The target is TabA, a biofilm protein from the Klebsiella/Raoultella group. Its site is a set of strands and adjoining loops, with hydrophobic side chains lying among charged ones.

Target sequence: MLIASLDNVSEDIKPLTEILNHPDLALSALINTPPGKYSVQGQEWFYIVSEGETKPGTGHYPEFHQRYGDIQLVISGTETIYFRTTPPDAEEYRTPPAATDLYFLEHSPTNGSVVLNQGEFIVFYPGEIHKPMCHTAGRANSVKKLVVKFPYPRQE

The binder is an antibody Fv, numbered sequentially along its heavy chain (HC) and light chain (LC). Residues without a chain label belong to the target.

Starting design: VH: QVQLVQSGAEVKKPGASVKVSCKASGYDFTSNKLHWVRQAPGQGLEWMGYISPSLGRTKYHQNFKDRVTMTRDTSISTAYMELSRLRSDDTAVYYCARESSHTSFLDLIAYWGQGTTVTVSS VL: DIVMSQSPSSLSASVGDRVTITCKSSQSLQDFLDFIYELAWYQQKPGKSPKLLIYWAYNLASGVPDRFSGSGSGTDFTLTISSLQPEDFATYYCQQSLSGYTFGQGTKLEIK

This is the structural model for those sequences.
């Protein structure tokens, strides 16, 4: 997982830099983008703009994906994302239907967290456990956010 | 255990208002939306709206937005639905229901109160 | 609103029968995140509150017997009871949650 700001993109995410530099993902464009799912012509990655209220960390489960990595970026508001630094064990989740890419850990704790403000993002690769949309400092927030889904590993 | 306990049956005249309460227990009341769903006699289920208890934000179905008000009192873990200008076709069982969310954005209506019968008759 | 149409509106079957109930939506129910179908199935017995049976089209809710299953994709979904039991007498509702919340009109299952 990688944590950064649009104002200071690390070279460690250079393969994702072309995604983050796409004109549709400029912060000024995202502020005006309605919630929805968006395809990008000629690209295997796609993005979602969503709005919602944060929850207490007890209101939902940690999750991970197997097909896609996530770039999760705050467009407006403040979001805490909890995460775990170790991969899931097979006993910790149920295998979803083949058409879905969402795995839950109903009984597994997280061991780290990050607070994201406007223009800040975190990258989760497949298998990396996260619990997004949590309260910051015990307070509910309205959050507008971007999620980029990119295939990983890349198809050659 | 998640429990939703609703106020008792009510009989109202046309033009009156009714306020149904829903007391929640067994979870953090502010963690999940509460929905209101009604069912007229012999009919199907009709979604009326929800309230987000933490911020008090509401969303109402178009058919009710002019007459319904959903509120909550977080100090007693209680949600309220008030329906005004009652008509005879508002006779129904009114349910409160809590979402069960496995994700931060995707909500399931999973836990239901016992229902409150509201009868509107002249 | 996304319109939800159930078929049949009622049916009678014997204990041990395989029963299917269908639900059709006016548009695809696949969500924007993680490719989940935003479709649930509920059971309601006379005089009782609805009970969640199936969520995200395929997943059994906690405590639901494994004779219940969900299938389908896009706009067409099916609830199946593989071997009907006497306690399965009820009305069944599908419900979408992709855009607002809309229930199908219900399917009444009578056991003969």

All structures and binding effects here are computed, and however plausible, none has been measured. Each step mutates the working design, the best so far, and is compared with it.

Step 1 changes HC aspartate 28 to tryptophan in CDR-H1, where the aspartate only grazes Pro56. The variant ranks far worse and is dropped. It cannot be placed reliably on the target, so contacts offer no explanation.

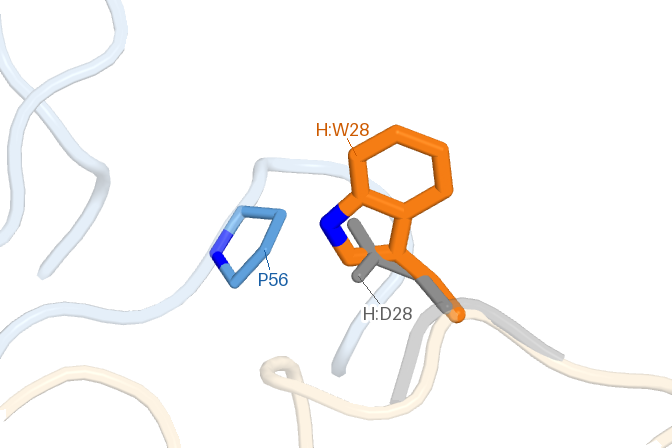
HC aspartate 28 to tryptophan near Pro56, overlaid on the earlier pose, with the old side chain gray, the new one orange and the target blue. Here and below, any dashes link polar atoms that lie close in one sampled model; a bond that most other predictions lack is treated as absent in the text.

Step 2 mutates HC serine 31 to aspartate, at a CDR-H1 position resting on Pro56. Predicted affinity is higher, and the mutation is kept. The aspartate still meets Pro56, while HC Ser101 gains contact with Lys55. Negative charge may suit the neighborhood of that lysine, although the aspartate forms no salt bridge.

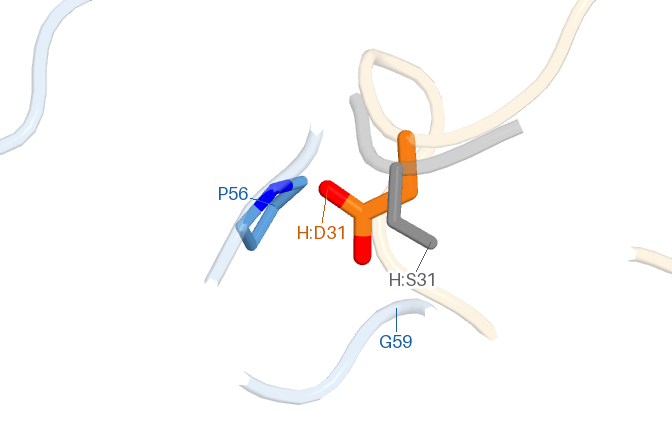
HC serine 31 to aspartate, with Pro56 and Gly59.

Step 3 makes two CDR-H3 mutations, HC serine 104 to alanine and HC phenylalanine 105 to tyrosine. The serine lies against Pro132 and Met133, the phenylalanine against Lys145. The pair is computed to be favorable and carries forward. Alanine keeps the serine's contacts, while tyrosine touches all three residues and hydrogen-bonds to Gln72 and Lys145. These gains plausibly outweigh the loss of the HC Arg57 salt bridge to Glu53 and the LC Tyr55 hydrogen bond to Arg94.

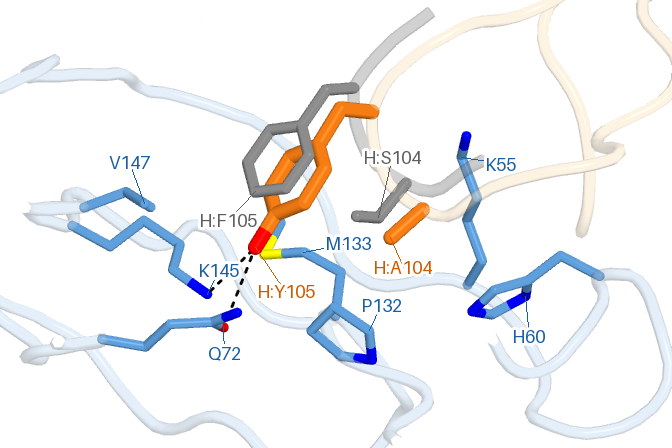
HC serine 104 to alanine and phenylalanine 105 to tyrosine, with Gln72, Pro132, Met133 and Lys145.

Step 4 combines HC threonine 103 to glutamine with LC leucine 33 to phenylalanine. The threonine has a backbone hydrogen bond to Lys55; the leucine, in CDR-L1, sits against Ile48, Val147 and Lys149. The result is a far poorer predicted binder and is discarded. No dependable pose emerges. The ring might crowd the strands, but either mutation could be responsible.

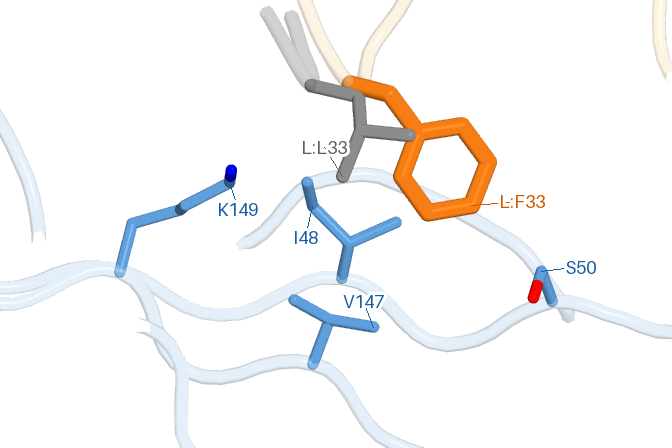
LC leucine 33 to phenylalanine, with Ile48, Ser50, Val147 and Lys149.

Step 5 changes HC histidine 102 to tyrosine and LC tyrosine 58 to aspartate. The histidine contacts Tyr61 and pairs with its backbone, and the CDR-L2 tyrosine covers Pro97. Predicted affinity is much lower, so neither is kept. HC Tyr102 touches Tyr61 and Phe104 without the backbone bond, and LC Asp58 hardly reaches Pro97. Removing a ring from the proline is a likely cost.

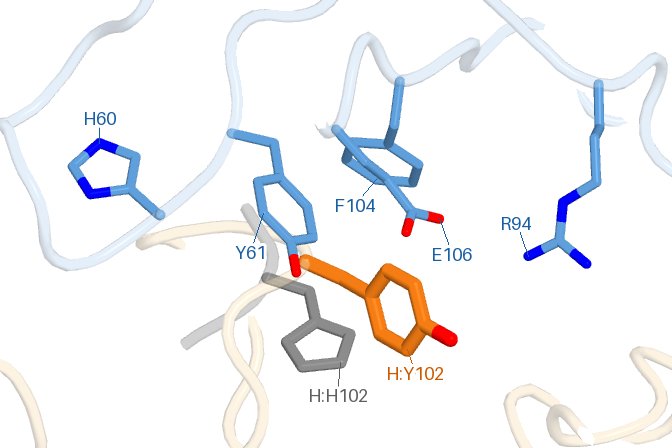
HC histidine 102 to tyrosine, with His60, Tyr61 and Phe104.

Step 6 pairs HC aspartate 107 to glutamate with LC phenylalanine 35 to arginine. The aspartate forms a salt bridge with Lys55, and the phenylalanine nestles among Phe46, Arg67, Tyr68 and Asp101. This variant is far inferior by the score and is set aside. The glutamate loses the bridge, while the arginine touches Ala99 and brings positive charge near Arg67. Both lost contacts and repulsion probably contribute.

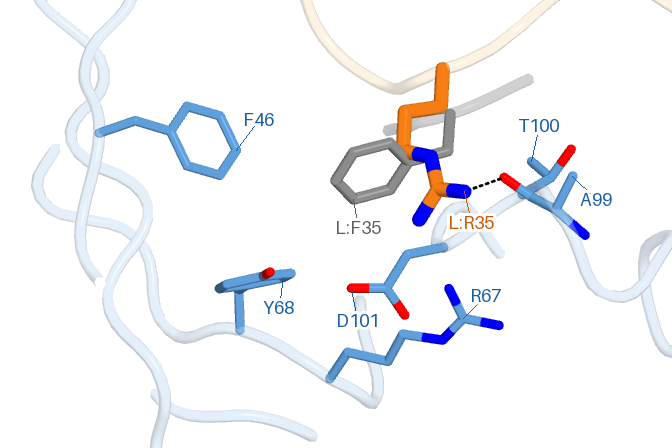
LC phenylalanine 35 to arginine, with Phe46, Arg67, Tyr68 and Ala99.

Step 7 changes HC histidine 102 to tyrosine and LC aspartate 34 to tyrosine. The histidine engages Tyr61 as before. The aspartate bonds to His65, Lys149 and the Asp101 backbone and touches Leu102, but lies near the like-charged Glu63. The variant ranks better and becomes the working design. LC Tyr34 gives up the Lys149 salt bridge but hydrogen-bonds to Glu63, rests on His65 and Leu102, and keeps the backbone pairing. HC Tyr102 retains both Tyr61 contacts and adds Phe104. Replacing repulsion with a hydrogen bond may explain much of the gain, and HC Tyr102 now seems unlikely to have caused the step 5 loss alone.

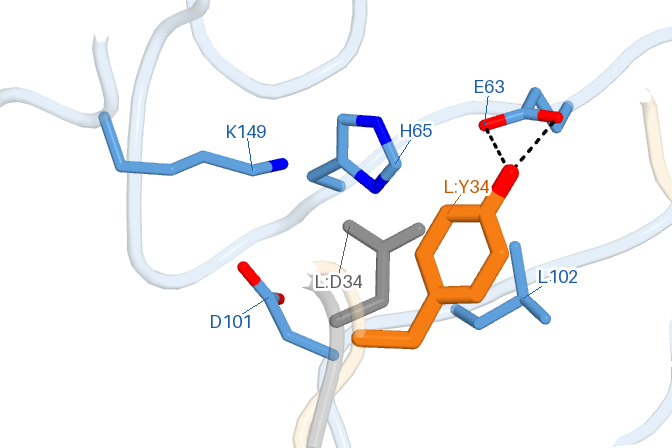
LC aspartate 34 to tyrosine, with Glu63, His65, Leu102 and Lys149.

Step 8 mutates LC tyrosine 34 to glutamine, beside Glu63, and LC leucine 98 to phenylalanine, at a CDR-L3 position without lasting target contact. The pair is computed to be strongly unfavorable and is dropped. Neither new residue holds onto the target, which points to the tyrosine's lost interactions as the likely cause.

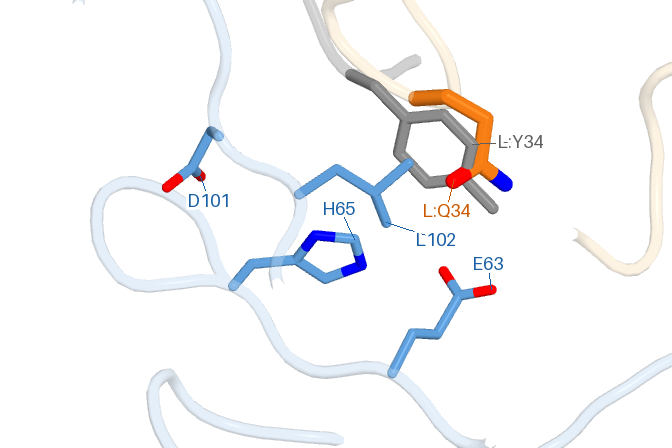
LC tyrosine 34 to glutamine, with Glu63, His65, Asp101 and Leu102.

Step 9 changes HC tyrosine 102 to phenylalanine and HC tyrosine 105 to phenylalanine. The first touches Tyr61 and Phe104; the second touches Pro132 and Met133 and hydrogen-bonds to Lys145. Predicted affinity is lower, and both tyrosines stay. The new rings keep their packing, but the Lys145 bond disappears, as do nearby backbone bonds to Lys55. A new salt bridge from HC Glu99 to Lys55 apparently fails to compensate.

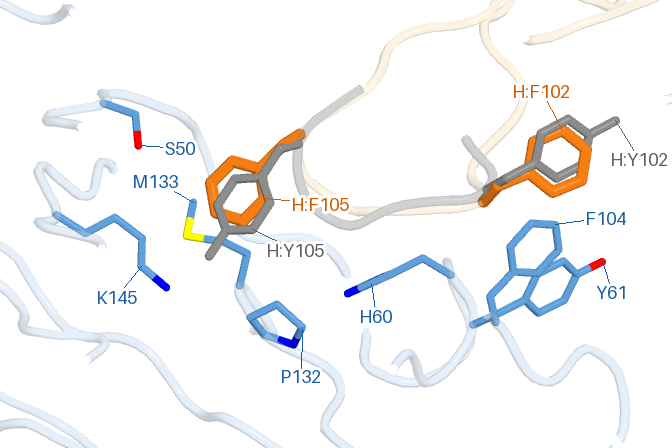
HC tyrosines 102 and 105 to phenylalanine, with Tyr61, Phe104, Met133 and Lys145.

Step 10 combines HC serine 54 to glycine with HC alanine 104 to serine. The CDR-H2 serine brushes Glu53 and Ala140, while the alanine meets Pro132 and Met133 and makes a backbone bond to Lys55. The variant ranks worse and is not kept. HC Gly54 makes no stable contact. HC Ser104 adds hydrogen bonds to His60 and the Pro132 backbone, but HC positions 103 and 104 lose their bonds to Lys55. That exchange, or glycine's flexibility, may be the cost.

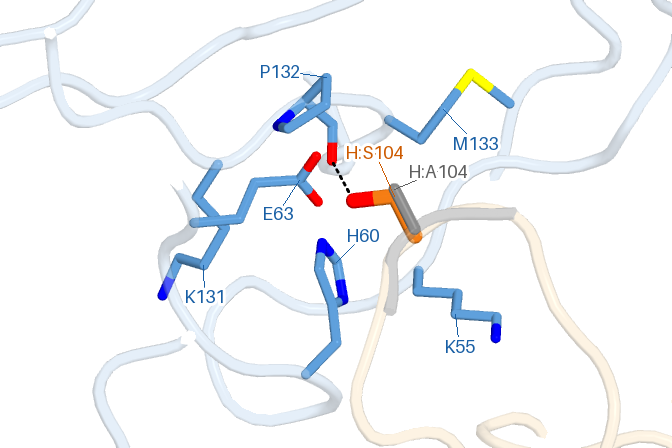
HC alanine 104 to serine, with Lys55, His60, Pro132 and Met133.

Step 11 changes HC tyrosine 102 to phenylalanine, against Tyr61 and Phe104, and LC tyrosine 34 to glutamate, against Glu63, His65 and Leu102. This is a much poorer predicted binder, and the working design stands. The phenylalanine loses Phe104, and the glutamate retains only its Leu102 packing. Placing an acid beside Glu63 probably compounds the loss of the ring.

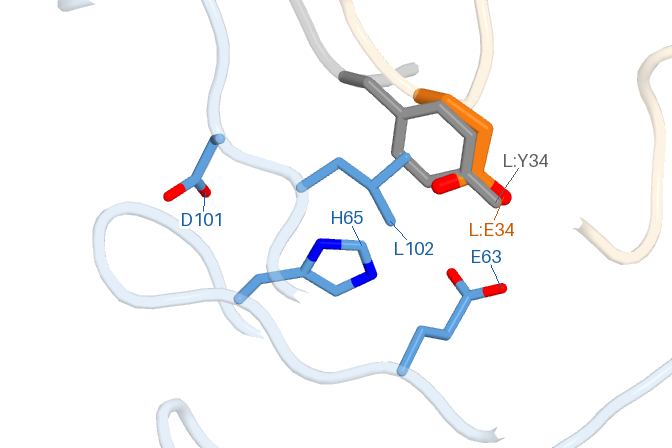
LC tyrosine 34 to glutamate, with Glu63, His65, Asp101 and Leu102.

Step 12 mutates LC leucine 33 to tyrosine and LC phenylalanine 35 to glycine. The leucine contacts Ile48 and Val147 and has a backbone bond to Lys149; the phenylalanine occupies the patch around Phe46 and Tyr68. The pair is inferior by the score and is discarded. The tyrosine keeps the packing but loses the bond, and the glycine merely skims Thr100. Vacating the aromatic patch is a likely penalty.

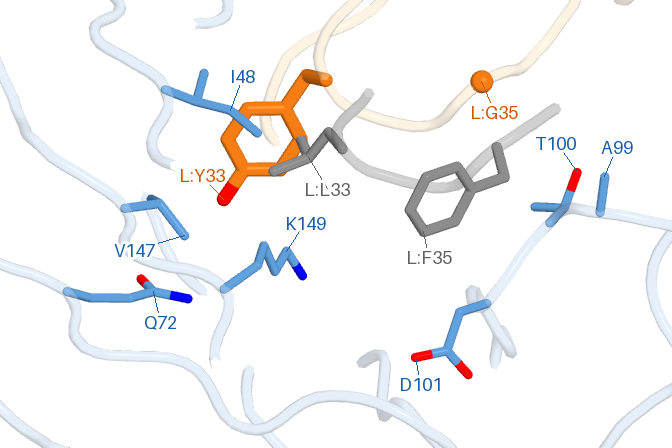
LC leucine 33 to tyrosine and phenylalanine 35 to glycine, with Ile48, Thr100, Val147 and Lys149.

Step 13 makes the mutation LC phenylalanine 35 to glycine alone, where the ring meets Phe46, Arg67, Tyr68 and Asp101. Predicted affinity is lower, so phenylalanine stays. Glycine has no persistent contact, and the pose shifts, moving HC Asp31 from Pro56 to Thr58 and Gly59. The ring appears to help position the whole Fv.

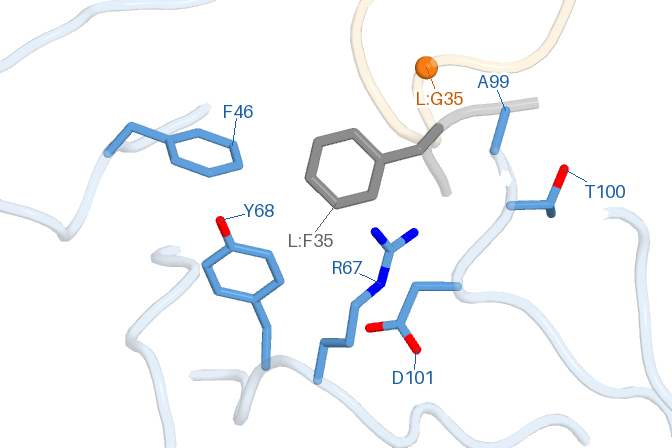
LC phenylalanine 35 to glycine, with Phe46, Arg67, Tyr68 and Asp101.

Step 14 pairs HC leucine 106 to threonine with LC leucine 33 to methionine. The HC leucine has no regular target partner, while the LC leucine engages Ile48, Val147 and Lys149. The variant is a better predicted binder, and both mutations carry forward. Methionine preserves the same contacts, and threonine just grazes Lys55. A flexible, unbranched chain may fit the strands more comfortably, but the contacts do not explain the gain.

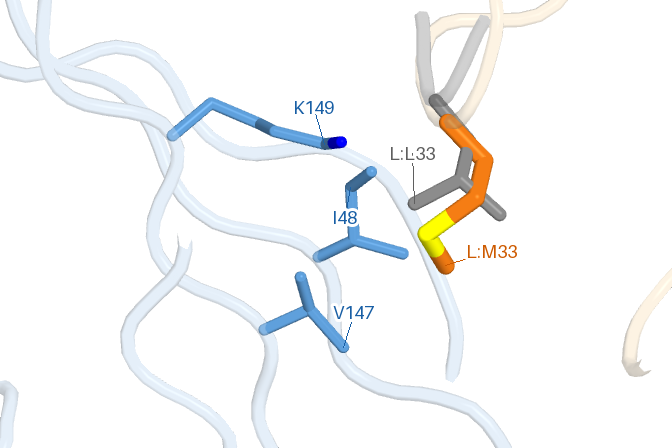
LC leucine 33 to methionine, with Ile48, Val147 and Lys149.

Step 15 changes HC tyrosine 105 to serine. The tyrosine lies against Pro132, Met133 and Lys145 and hydrogen-bonds to Gln72 and Lys145. The mutation is computed to be unfavorable and is dropped. Serine keeps none of these contacts, suggesting that a hydroxyl needs the ring to carry it within reach.

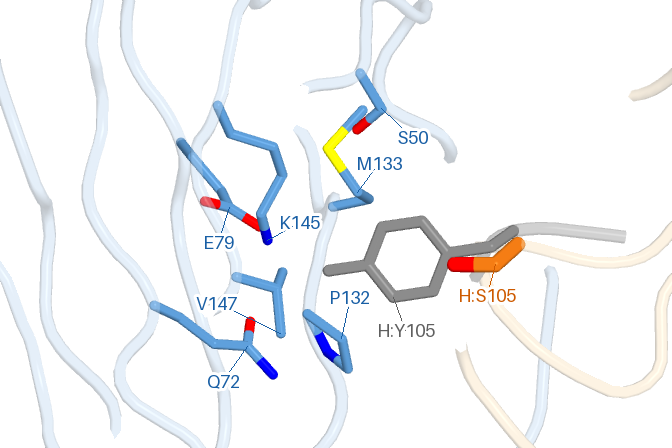
HC tyrosine 105 to serine, with Gln72, Pro132, Met133 and Lys145.

Step 16 mutates HC threonine 106 to isoleucine, where the threonine only brushes Lys55. The variant ranks about the same, and threonine remains. Isoleucine makes no lasting contact. This tolerance hints that LC Met33 mattered more in step 14, though it is never tested alone.

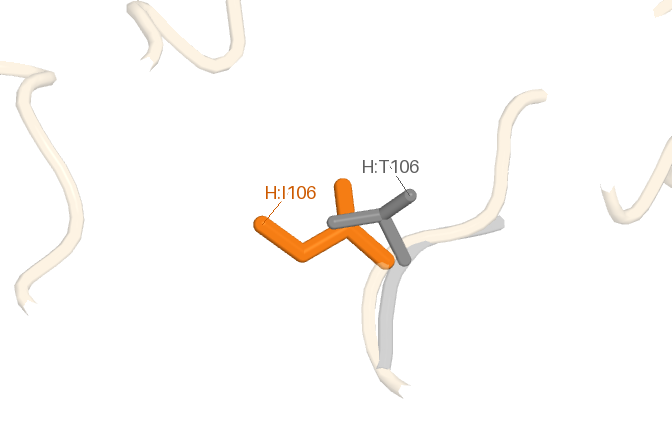
HC threonine 106 to isoleucine, with no target residue close enough to draw.

Step 17 combines HC tyrosine 105 to phenylalanine with LC tyrosine 34 to aspartate. The HC tyrosine hydrogen-bonds to Gln72 and Lys145, the LC tyrosine to Glu63. The pair ranks worse and is not kept. Phenylalanine still touches Met133 and Lys145 but loses both bonds. Aspartate recovers its bonds to His65 and Lys149, yet again sits near Glu63. The missing hydroxyl bonds and renewed repulsion probably outweigh that recovery.

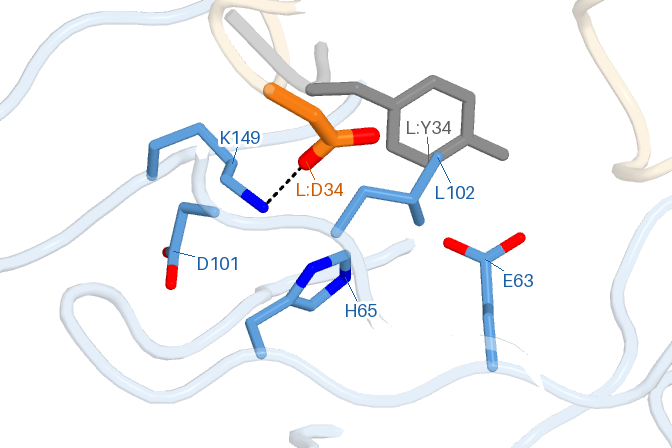
LC tyrosine 34 to aspartate, with Glu63, His65, Leu102 and Lys149.

The best design comes from step 14 and ranks far better than the start. It carries HC Asp31, HC Tyr102, HC Ala104, HC Tyr105, HC Thr106, LC Met33 and LC Tyr34, and its interface is predicted with confidence.

Final design: VH: QVQLVQSGAEVKKPGASVKVSCKASGYDFTDNKLHWVRQAPGQGLEWMGYISPSLGRTKYHQNFKDRVTMTRDTSISTAYMELSRLRSDDTAVYYCARESSYTAYTDLIAYWGQGTTVTVSS VL: DIVMSQSPSSLSASVGDRVTITCKSSQSLQDFMYFIYELAWYQQKPGKSPKLLIYWAYNLASGVPDRFSGSGSGTDFTLTISSLQPEDFATYYCQQSLSGYTFGQGTKLEIK

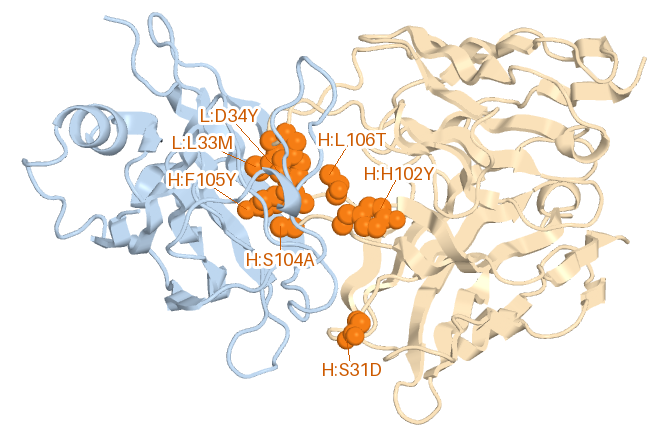
The final complex, with the target pale blue, the binder pale orange and side chains that differ from the start as orange spheres.

The predictions favor an interface carried by CDR-H3 and CDR-L1, with rings that pack and, where polar partners lie close, also hydrogen-bond. In CDR-H3 they favor HC Tyr105 reaching Gln72 and Lys145, a small HC Ala104 against Pro132 and Met133, HC Tyr102 along Tyr61, and HC Asp107 paired with Lys55. Nearby, HC position 31 prefers aspartate to serine, while HC position 106 accepts threonine or isoleucine. In CDR-L1 they favor a flexible hydrophobic chain at LC position 33 over Ile48 and Val147, LC Tyr34 beside Glu63, and LC Phe35 against Phe46 and Tyr68.

Single mutations argue against removing the ring of HC Tyr105 or LC Phe35, and against tryptophan at HC position 28. Paired mutations argue, less directly, against acids beside Glu63, positive charge beside Arg67, aromatic bulk at LC position 33, and taking LC Tyr58 off Pro97.